The target is amidophosphoribosyltransferase from Halobacillus.

Target sequence: MRTCEDCRRWHDTNPHLLENNTSVYQYNAAAKELVARWKYRGDYILLQALKNDVQEKWVKKGMKGQMLVTVPLSVEREKERGFNQSEAIIHLLGEKPVQLFERTHNEKQSKKGKKERMLAENPFKLIEPISSPVVIVDDIYTTGRTVRHMASLLRKNGCPSVSSFTIFR

Starting nanobody (VHH), numbered sequentially along the chain: EVKLVESGGGLVQPGGSLRLSCAASGSLSNFLLMGWYRQTPGKQRDLVADITSGGSTFYGDSVKGRFTISRDNTKNTVYLQMNSLKPEDTAVYYCYGITRRLKLYWGQGTQVTVSS

The two are predicted to dock like this:
């Protein structure tokens, strides 16, 4: 059983970056199988099988009509996969994806020590600031680092609130 | 609790065919995804094929063009037609299913042996 101390520490270091995360399913053994096939096959068909539950959760939480921001793939991943899972989820919701971010290139990190890269580097670059509330959409919420890195950049550049919506947690 | 029961395994010569069946104890409509893994001793399980509730199929590279997955909703059964069998297809074949509530179920496995 995970201790409340780990949860408290994470919350205390970043108390207001992220308003909340809304997720549709637990990230269990079945979810891991689906995510693996989803990412490996690049297959919207598996996402479509979850459509009703995902849409129902979205509507029930009153999030319809909010600005939905994608999580960008790296350049290498985009060439390999040919689609962005974050965009696919937003399309599943019947909403318009908004691209406000790029990932930084690995070559920019080559001269820094491994510890400094892990502690200091935000892997995202905000390409357009926004002054309205944002929902970041992704497939899985694990530690929340991806979403919090993006939220940090948005909050520093005028975004009044950031939430996330994920399929699994 | 859902149960998955495989049948149709056996011994066959190279170039031969077998048809595996996976019968579910409940309606196939309860599954988002059903399919087959196989495992040879000492190796990790390999994904062979799967089929979604909507009928979309996926095949592993080593079986594409030789194996066909299908479903029969009236019999609550998923089939794996295996043609042009090779010795490397020898394995225990496991049916699996992922339900709408995201629960993962496995069958007990059926042996397929391809040998002259």
């Amino acid at each position: 059983m995970r201790t409340c101390e780990d949860c408290r520490r994470w919350h205390d270091t970043n108390p207001h970056l992220l308003e909340n995360n809304t997720s549709v399913y637990q990230y269990n053994a079945a979810a891991k199988e689906l995510v693996a096939r989803w990412k490996y096959r690049g297959d919207y068909i598996l996402l479509q099988a979850l459509k009703n539950d995902v849409q129902e959760k979205w509507v029930k939480k009153g999030m319809k009509g909010q600005m939905l921001v994608t999580v960008p793939l790296s350049v290498e991943r985009e060439k390999e996969r040919g689609f962005n899972q974050s965009e696919a989820i937003i399309h599943l919701l019947g909403e318009k994806p908004v691209q406000l971010f790029e990932r930084t290139h690995n070559e920019k990190q080559s001269k820094k020590g491994k510890k400094e890269r892990m502690l200091a580097e935000n892997p995202f670059k905000l390409i357009e600031p926004i002054s309205s509330p944002v929902v970041i959409v992704d497939d899985i919420y694990t530690t929340g680092r991806t979403v919090r890195h993006m939220a940090s950049l948005l909050r520093k550049n005028g975004c009044p609130s950031v939430s996330s919506f994920t399929i699994f947690r | 609790e859902v149960k998955l029961v495989e049948s149709g395994g056996g011994l066959v010569q190279p170039g031969g065919s077998l048809r595996l069946s996976c019968a579910a104890s409940g309606s196939l409509s309860n599954f988002l995804l059903m399919g087959w893994y196989r495992q040879t001793p000492g190796k990790q399980r390999d994904l062979v094929a799967d089929i979604t509730s909507g009928g979309s199929t996926f095949y592993g590279d080593s079986v594409k063009g030789r194996f066909t997955i299908s479903r029969d909703n009236t019999k609550n059964t998923v089939y794996l037609q295996m043609n042009s069998l090779k010795p490397e297809d020898t394995a225990v074949y496991y049916c699996y299913g992922i339900t709408r509530r995201l629960k993962l179920y496995w069958g007990q496995g059926t042996q397929v042996t391809v040998s002259s």

All structures and effects on binding described here are computed predictions, not measurements.

## Mutant 1: positions 50 and 102

Changing the binder's D to I at position 50 in CDR2 and L to I at position 102 in CDR3 is predicted to weaken binding. In the starting design, which serves as the baseline, D50 forms salt bridges with target R37 and R41. L102 rests against target Y25 and F168 and has a backbone hydrogen bond to N28. The mutant cannot be placed reliably on the target. Losing the charge pairing is a plausible cause, but the two changes are not separated here.

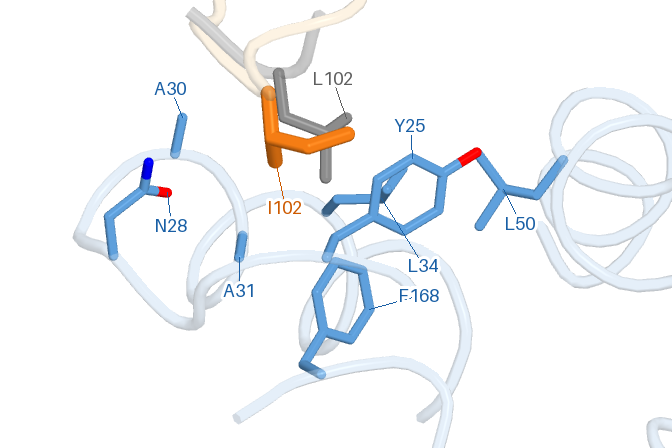
L to I at position 102, with the old side chain in gray, the new one in orange, and target residues including Y25, N28 and F168 in blue. These views use one predicted model apiece and draw its polar contacts as dashes; only those that persist from model to model count as bonds in the text.

## Mutant 2: positions 58 and 102

F to G at position 58 in CDR2, together with L to K at position 102, gives a large predicted loss. Glycine removes the ring that lies against target R41, while lysine brings a charge to the spot beside the target's aromatic Y25 and F168. Either could be costly, and without a dependable model of the complex the new contacts are unknown.

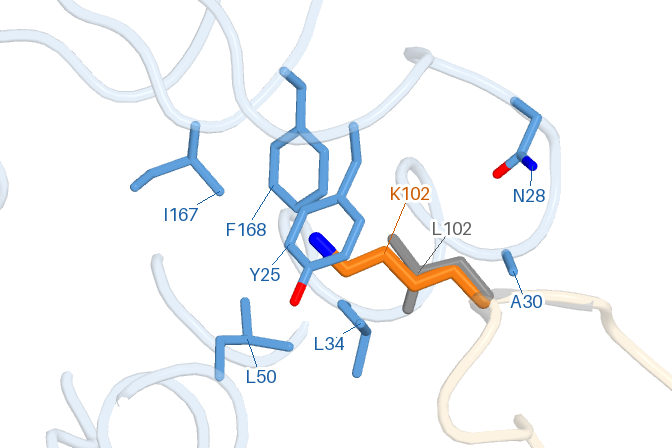
L to K at position 102, laid onto the baseline pose near target Y25, N28 and F168.

## Mutant 3: position 33

A single change in CDR1, L to P at position 33, is predicted to weaken binding. Leucine touches target R37 and L46, whereas proline touches L34 instead. The binder's I98 also loses its own contact with target L34. The compact proline ring probably cannot reach as far as leucine, and its constrained backbone may disturb the packing nearby.

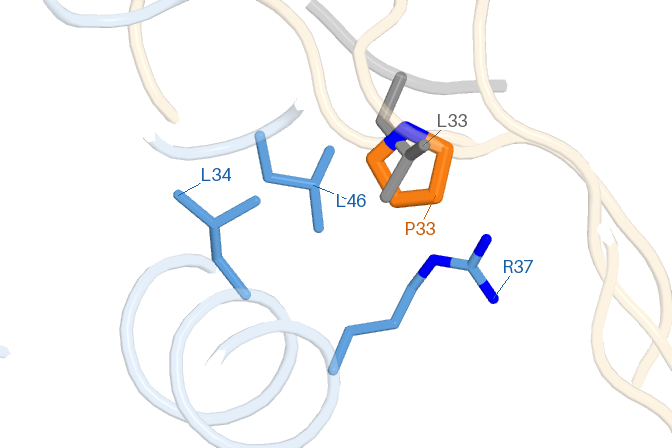
L to P at position 33, with target L34, R37 and L46.

## Mutant 4: positions 98 and 104

Two CDR3 changes, I to A at position 98 and L to I at position 104, bring a large predicted loss. Both baseline residues lie on a helical stretch of the target, I98 against A30, E33 and L34, and L104 against A29 and A30. No trustworthy pose emerges for the mutant. Alanine may leave a gap, and isoleucine's branch near the backbone may fit the small target alanines poorly, but the share of each is unresolved.

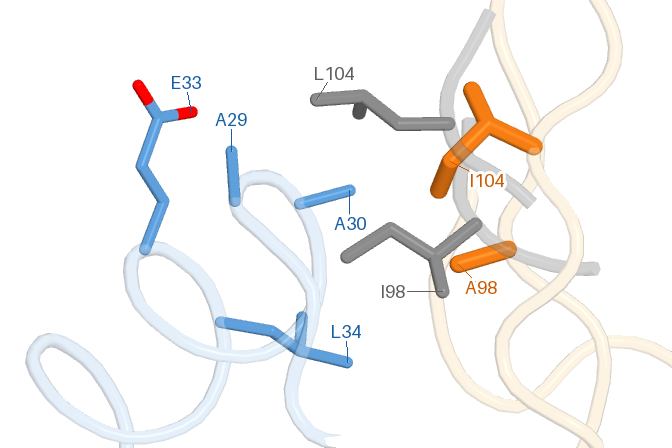
I to A at position 98 and L to I at position 104, with target A29, A30, E33 and L34.

## Mutant 5: positions 33 and 58

L to D at position 33 with F to I at position 58 is predicted to weaken binding greatly. The pair replaces the leucine that meets target R37 and L46 and the ring that meets R41, and the binder's placement becomes uncertain. An aspartate near R37 might look attractive, but it would also sit near the nonpolar target L34 and L46. The cost of burying that charge is one possible explanation, alongside any effect from position 58.

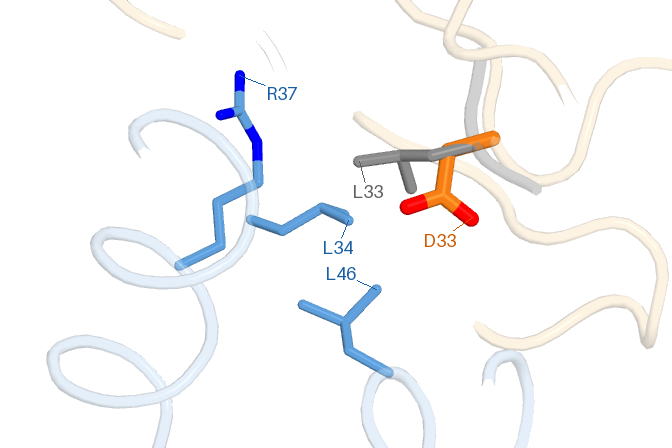
L to D at position 33, superimposed on the baseline pose beside target L34, R37 and L46.

## Mutant 6: position 50

On its own, D to G at position 50 produces a large predicted loss. Glycine has no side chain to pair with target R37 and R41, and the mutant has no well-defined docking position. This isolates the importance of D50. Its charge probably anchors CDR2 to the arginines, although glycine's added flexibility could also contribute.

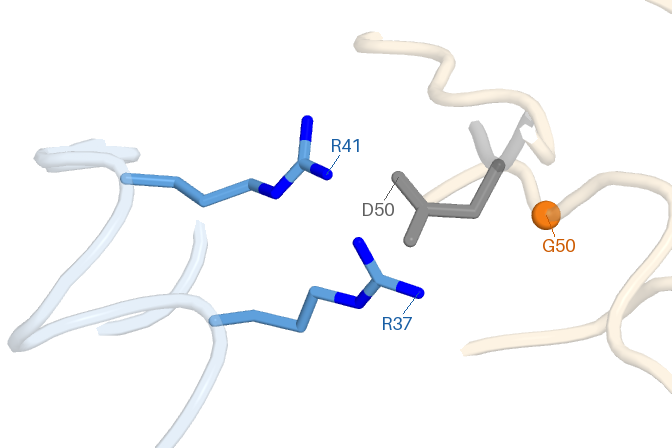
D to G at position 50, with target R37 and R41.

## Mutant 7: positions 58 and 104

This mutant combines F to E at position 58 with L to F at position 104, and is predicted to weaken binding sharply. Glutamate could in principle trade the ring's contact with target R41 for a salt bridge, but the modelled complex is too uncertain to support that. Phenylalanine may also be too bulky where L104 fits against target A29 and A30. Neither change can be blamed alone.

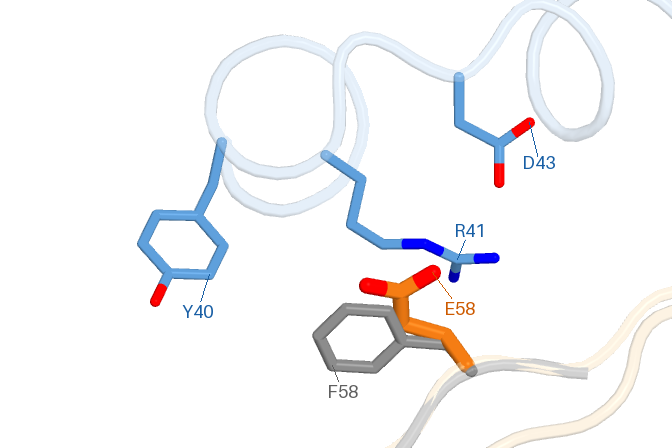
F to E at position 58, placed on the baseline pose with target Y40, R41 and D43.

## Mutant 8: positions 52 and 58

With T to S at position 52 and F to G at position 58, both in CDR2, predicted binding is essentially unchanged. T52 sits against target I45, while the smaller serine only grazes D43, I45 and L46. G58 keeps little of the contact with target R41. Meanwhile the binder's S56 gains a hydrogen bond to target D43, which may offset the lost packing.

The ring at position 58 is therefore dispensable in this setting, which casts suspicion on the lysine in mutant 2. The starting design remains the baseline.

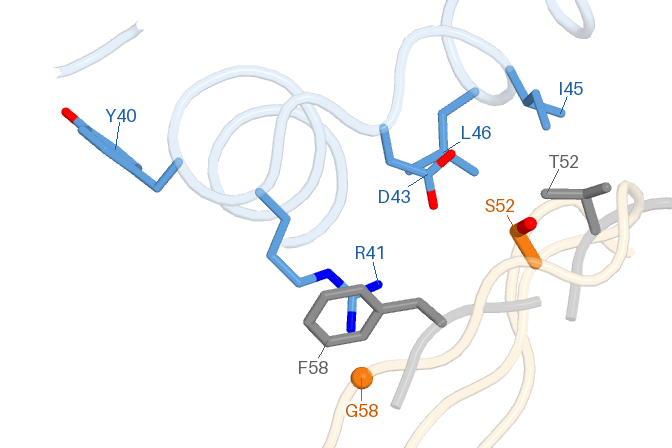
T to S at position 52 and F to G at position 58, with target R41, D43, I45 and L46.

## Mutant 9: positions 53 and 102

S to F at position 53 in CDR2, paired with L to I at position 102, is predicted to strengthen binding. S53 has no consistent contact with the target, but phenylalanine reaches I45 and A49, as the binder's L32 gives up its contact with A49. I102 keeps target Y25 and the backbone hydrogen bond to N28, and exchanges F168 for A30, A31 and L34.

Both new side chains cover nonpolar helical surface, a plausible source of the gain, though neither can take sole credit. The result also suggests that the loss in mutant 1 comes from replacing D50. F53 and I102 are carried forward in the new baseline.

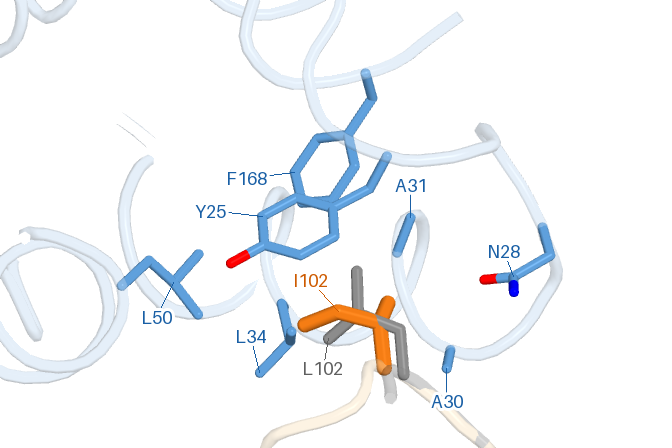
L to I at position 102, with target Y25, N28, A30, A31, L34 and F168.

## Mutant 10: positions 33 and 102

L to Q at position 33 and I to A at position 102 together cause a large predicted loss. In the baseline, L33 leans on target R37, and I102 fits among Y25, A30, A31 and L34. The mutant yields no reliable arrangement to inspect. Alanine is probably too small to fill the isoleucine's place, and polar glutamine may be a poor substitute for leucine, so both could contribute.

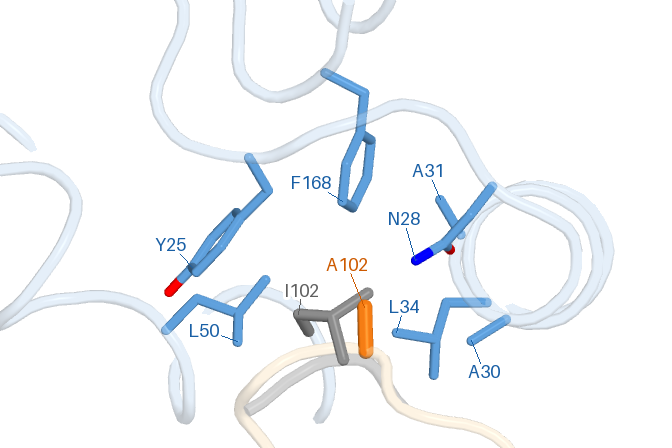
I to A at position 102, overlaid on the baseline pose among target Y25, A30, A31 and L34.

## Mutant 11: positions 33 and 50

Introducing L to R at position 33 and D to P at position 50 is predicted to weaken binding severely. The binder adopts a different pose. In place of leucine's contact with target R37, R33 lies against G42 and F83 and hydrogen bonds to the backbone of R81. P50 only brushes target R41, and the aspartate's salt bridges are gone. Removing a negative charge and adding a positive one likely makes this face of the binder a poor match for the target's arginines.

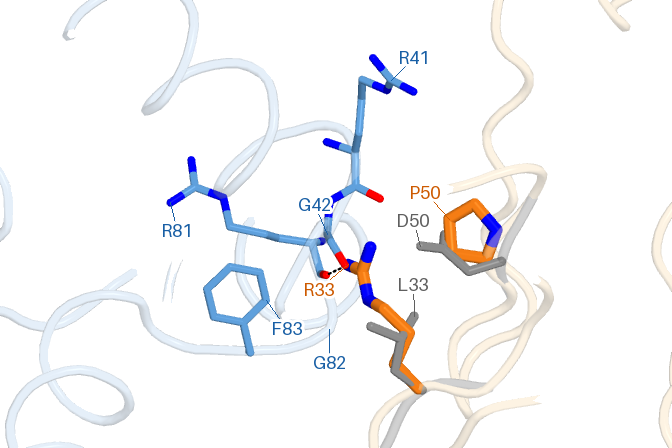
L to R at position 33 and D to P at position 50, with the old binder laid onto the new pose near target R41, G42, R81 and F83.

## Mutant 12: position 50

D to G at position 50, now made in the baseline carrying F53 and I102, gives a large predicted loss. As in mutant 6, the partner for target R37 and R41 is removed and no convincing pose remains. The added nonpolar contacts apparently cannot stand in for the aspartate.

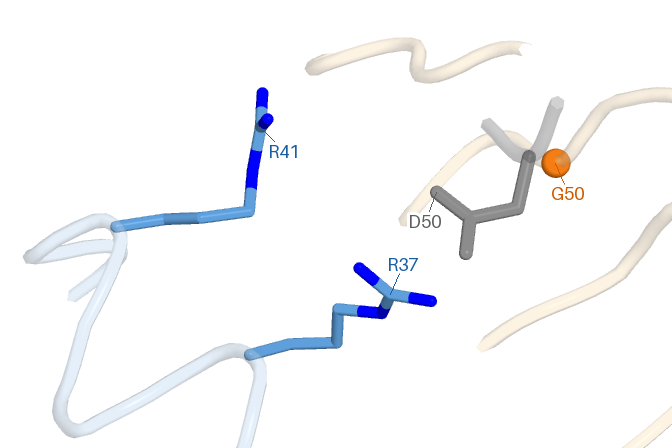
D to G at position 50, beside target R37 and R41.

## Mutant 13: position 50

The change of D to E at position 50 is predicted to weaken binding. Glutamate keeps the salt bridge with target R37 but not R41, and the binder shifts. Its L32 moves from target L34 to A49, T52 moves from target L46 to A49, and L33 leaves target R37. A new salt bridge between binder R100 and target D53 appears as well. Since the charge is preserved, the likely problem is length: the extra methylene may push neighbouring residues out of their preferred places.

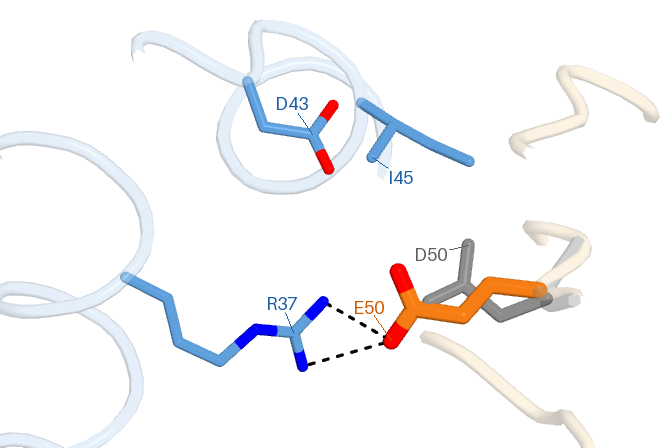
D to E at position 50, with the old binder laid onto the new pose beside target R37, D43 and I45.

## Mutant 14: position 52

T to N at position 52 yields a predicted gain. Threonine rests against target L46 in the baseline, whereas asparagine hydrogen bonds to D43 in a target loop. Its amide reaches farther than threonine's hydroxyl and is a suitable donor for a carboxylate. With F53 covering the adjacent nonpolar patch, a polar contact may be the better use of this position. N52 joins the baseline.

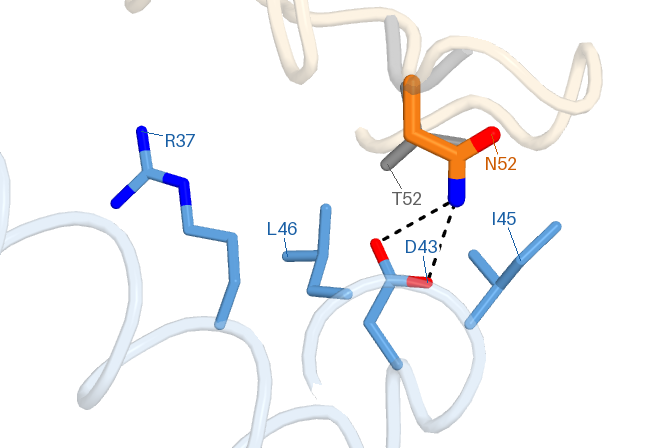
T to N at position 52, with target R37, D43, I45 and L46.

## Mutant 15: position 58

F to D at position 58 results in a predicted loss. Phenylalanine lies against target R41, but aspartate hardly reaches it and forms no salt bridge despite the opposite charge. The short side chain probably gives up packing surface without offering anything in return. The binder's L104 also loses target A29, an effect the local contacts do not explain. F58 is retained.

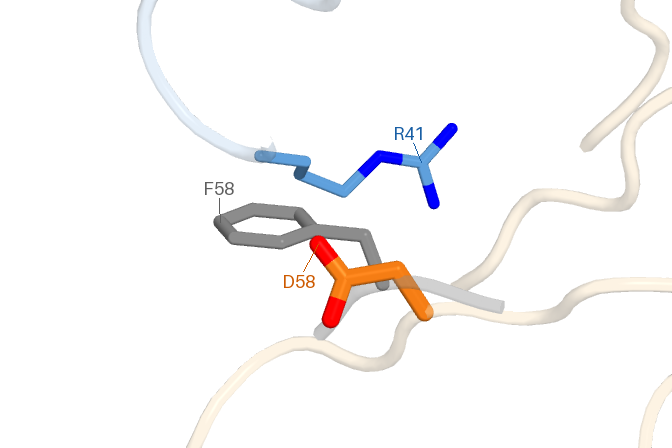
F to D at position 58, with target R41.

## The resulting design

The best design overall is mutant 14, which carries T to N at position 52, S to F at position 53 and L to I at position 102. It represents a large predicted gain over the start, and its interface is modelled with moderate confidence.

Final sequence: EVKLVESGGGLVQPGGSLRLSCAASGSLSNFLLMGWYRQTPGKQRDLVADINFGGSTFYGDSVKGRFTISRDNTKNTVYLQMNSLKPEDTAVYYCYGITRRIKLYWGQGTQVTVSS

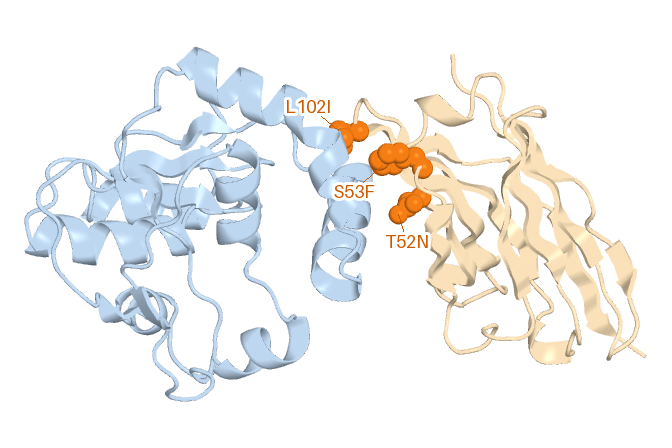
The whole final complex, with the target in pale blue, the binder in pale orange, and the changed side chains N52, F53 and I102 as orange spheres.

## What this target wants from a binder

The predictions most clearly favor aspartate at binder position 50. It pairs with target R37 in the final model, and with R41 as well in earlier ones. Even glutamate is a predicted loss, so reach appears to matter along with charge. Asparagine is favored at position 52 as a hydrogen bond partner for target D43. Binder Y37 and Y96 hydrogen bond to target E33 and R37 respectively, though neither is tested by a change.

Around these polar contacts, the predictions favor substantial nonpolar side chains. Binder F53 covers target I45, L46 and A49, while L32 and L33 meet target L34 and R37 respectively. In CDR3, I98, I102 and L104 cover the helical surface from target A29 to L34, and I102 also engages Y25 and N28. Support for F53 and these CDR3 residues comes only from paired changes, and L32 is untested. F58 is a reasonable partner for target R41, although glycine there is tolerated alongside S52.

The predictions argue against replacing D50, and against proline at position 33 or aspartate at position 58. Less directly, they disfavor polar or charged residues at 33, alanine at 98 or 102, lysine at 102, and isoleucine or phenylalanine at 104. A nearby target arginine is not reason enough to add an acid: every mutant that puts one at position 33 or 58 is predicted to weaken binding.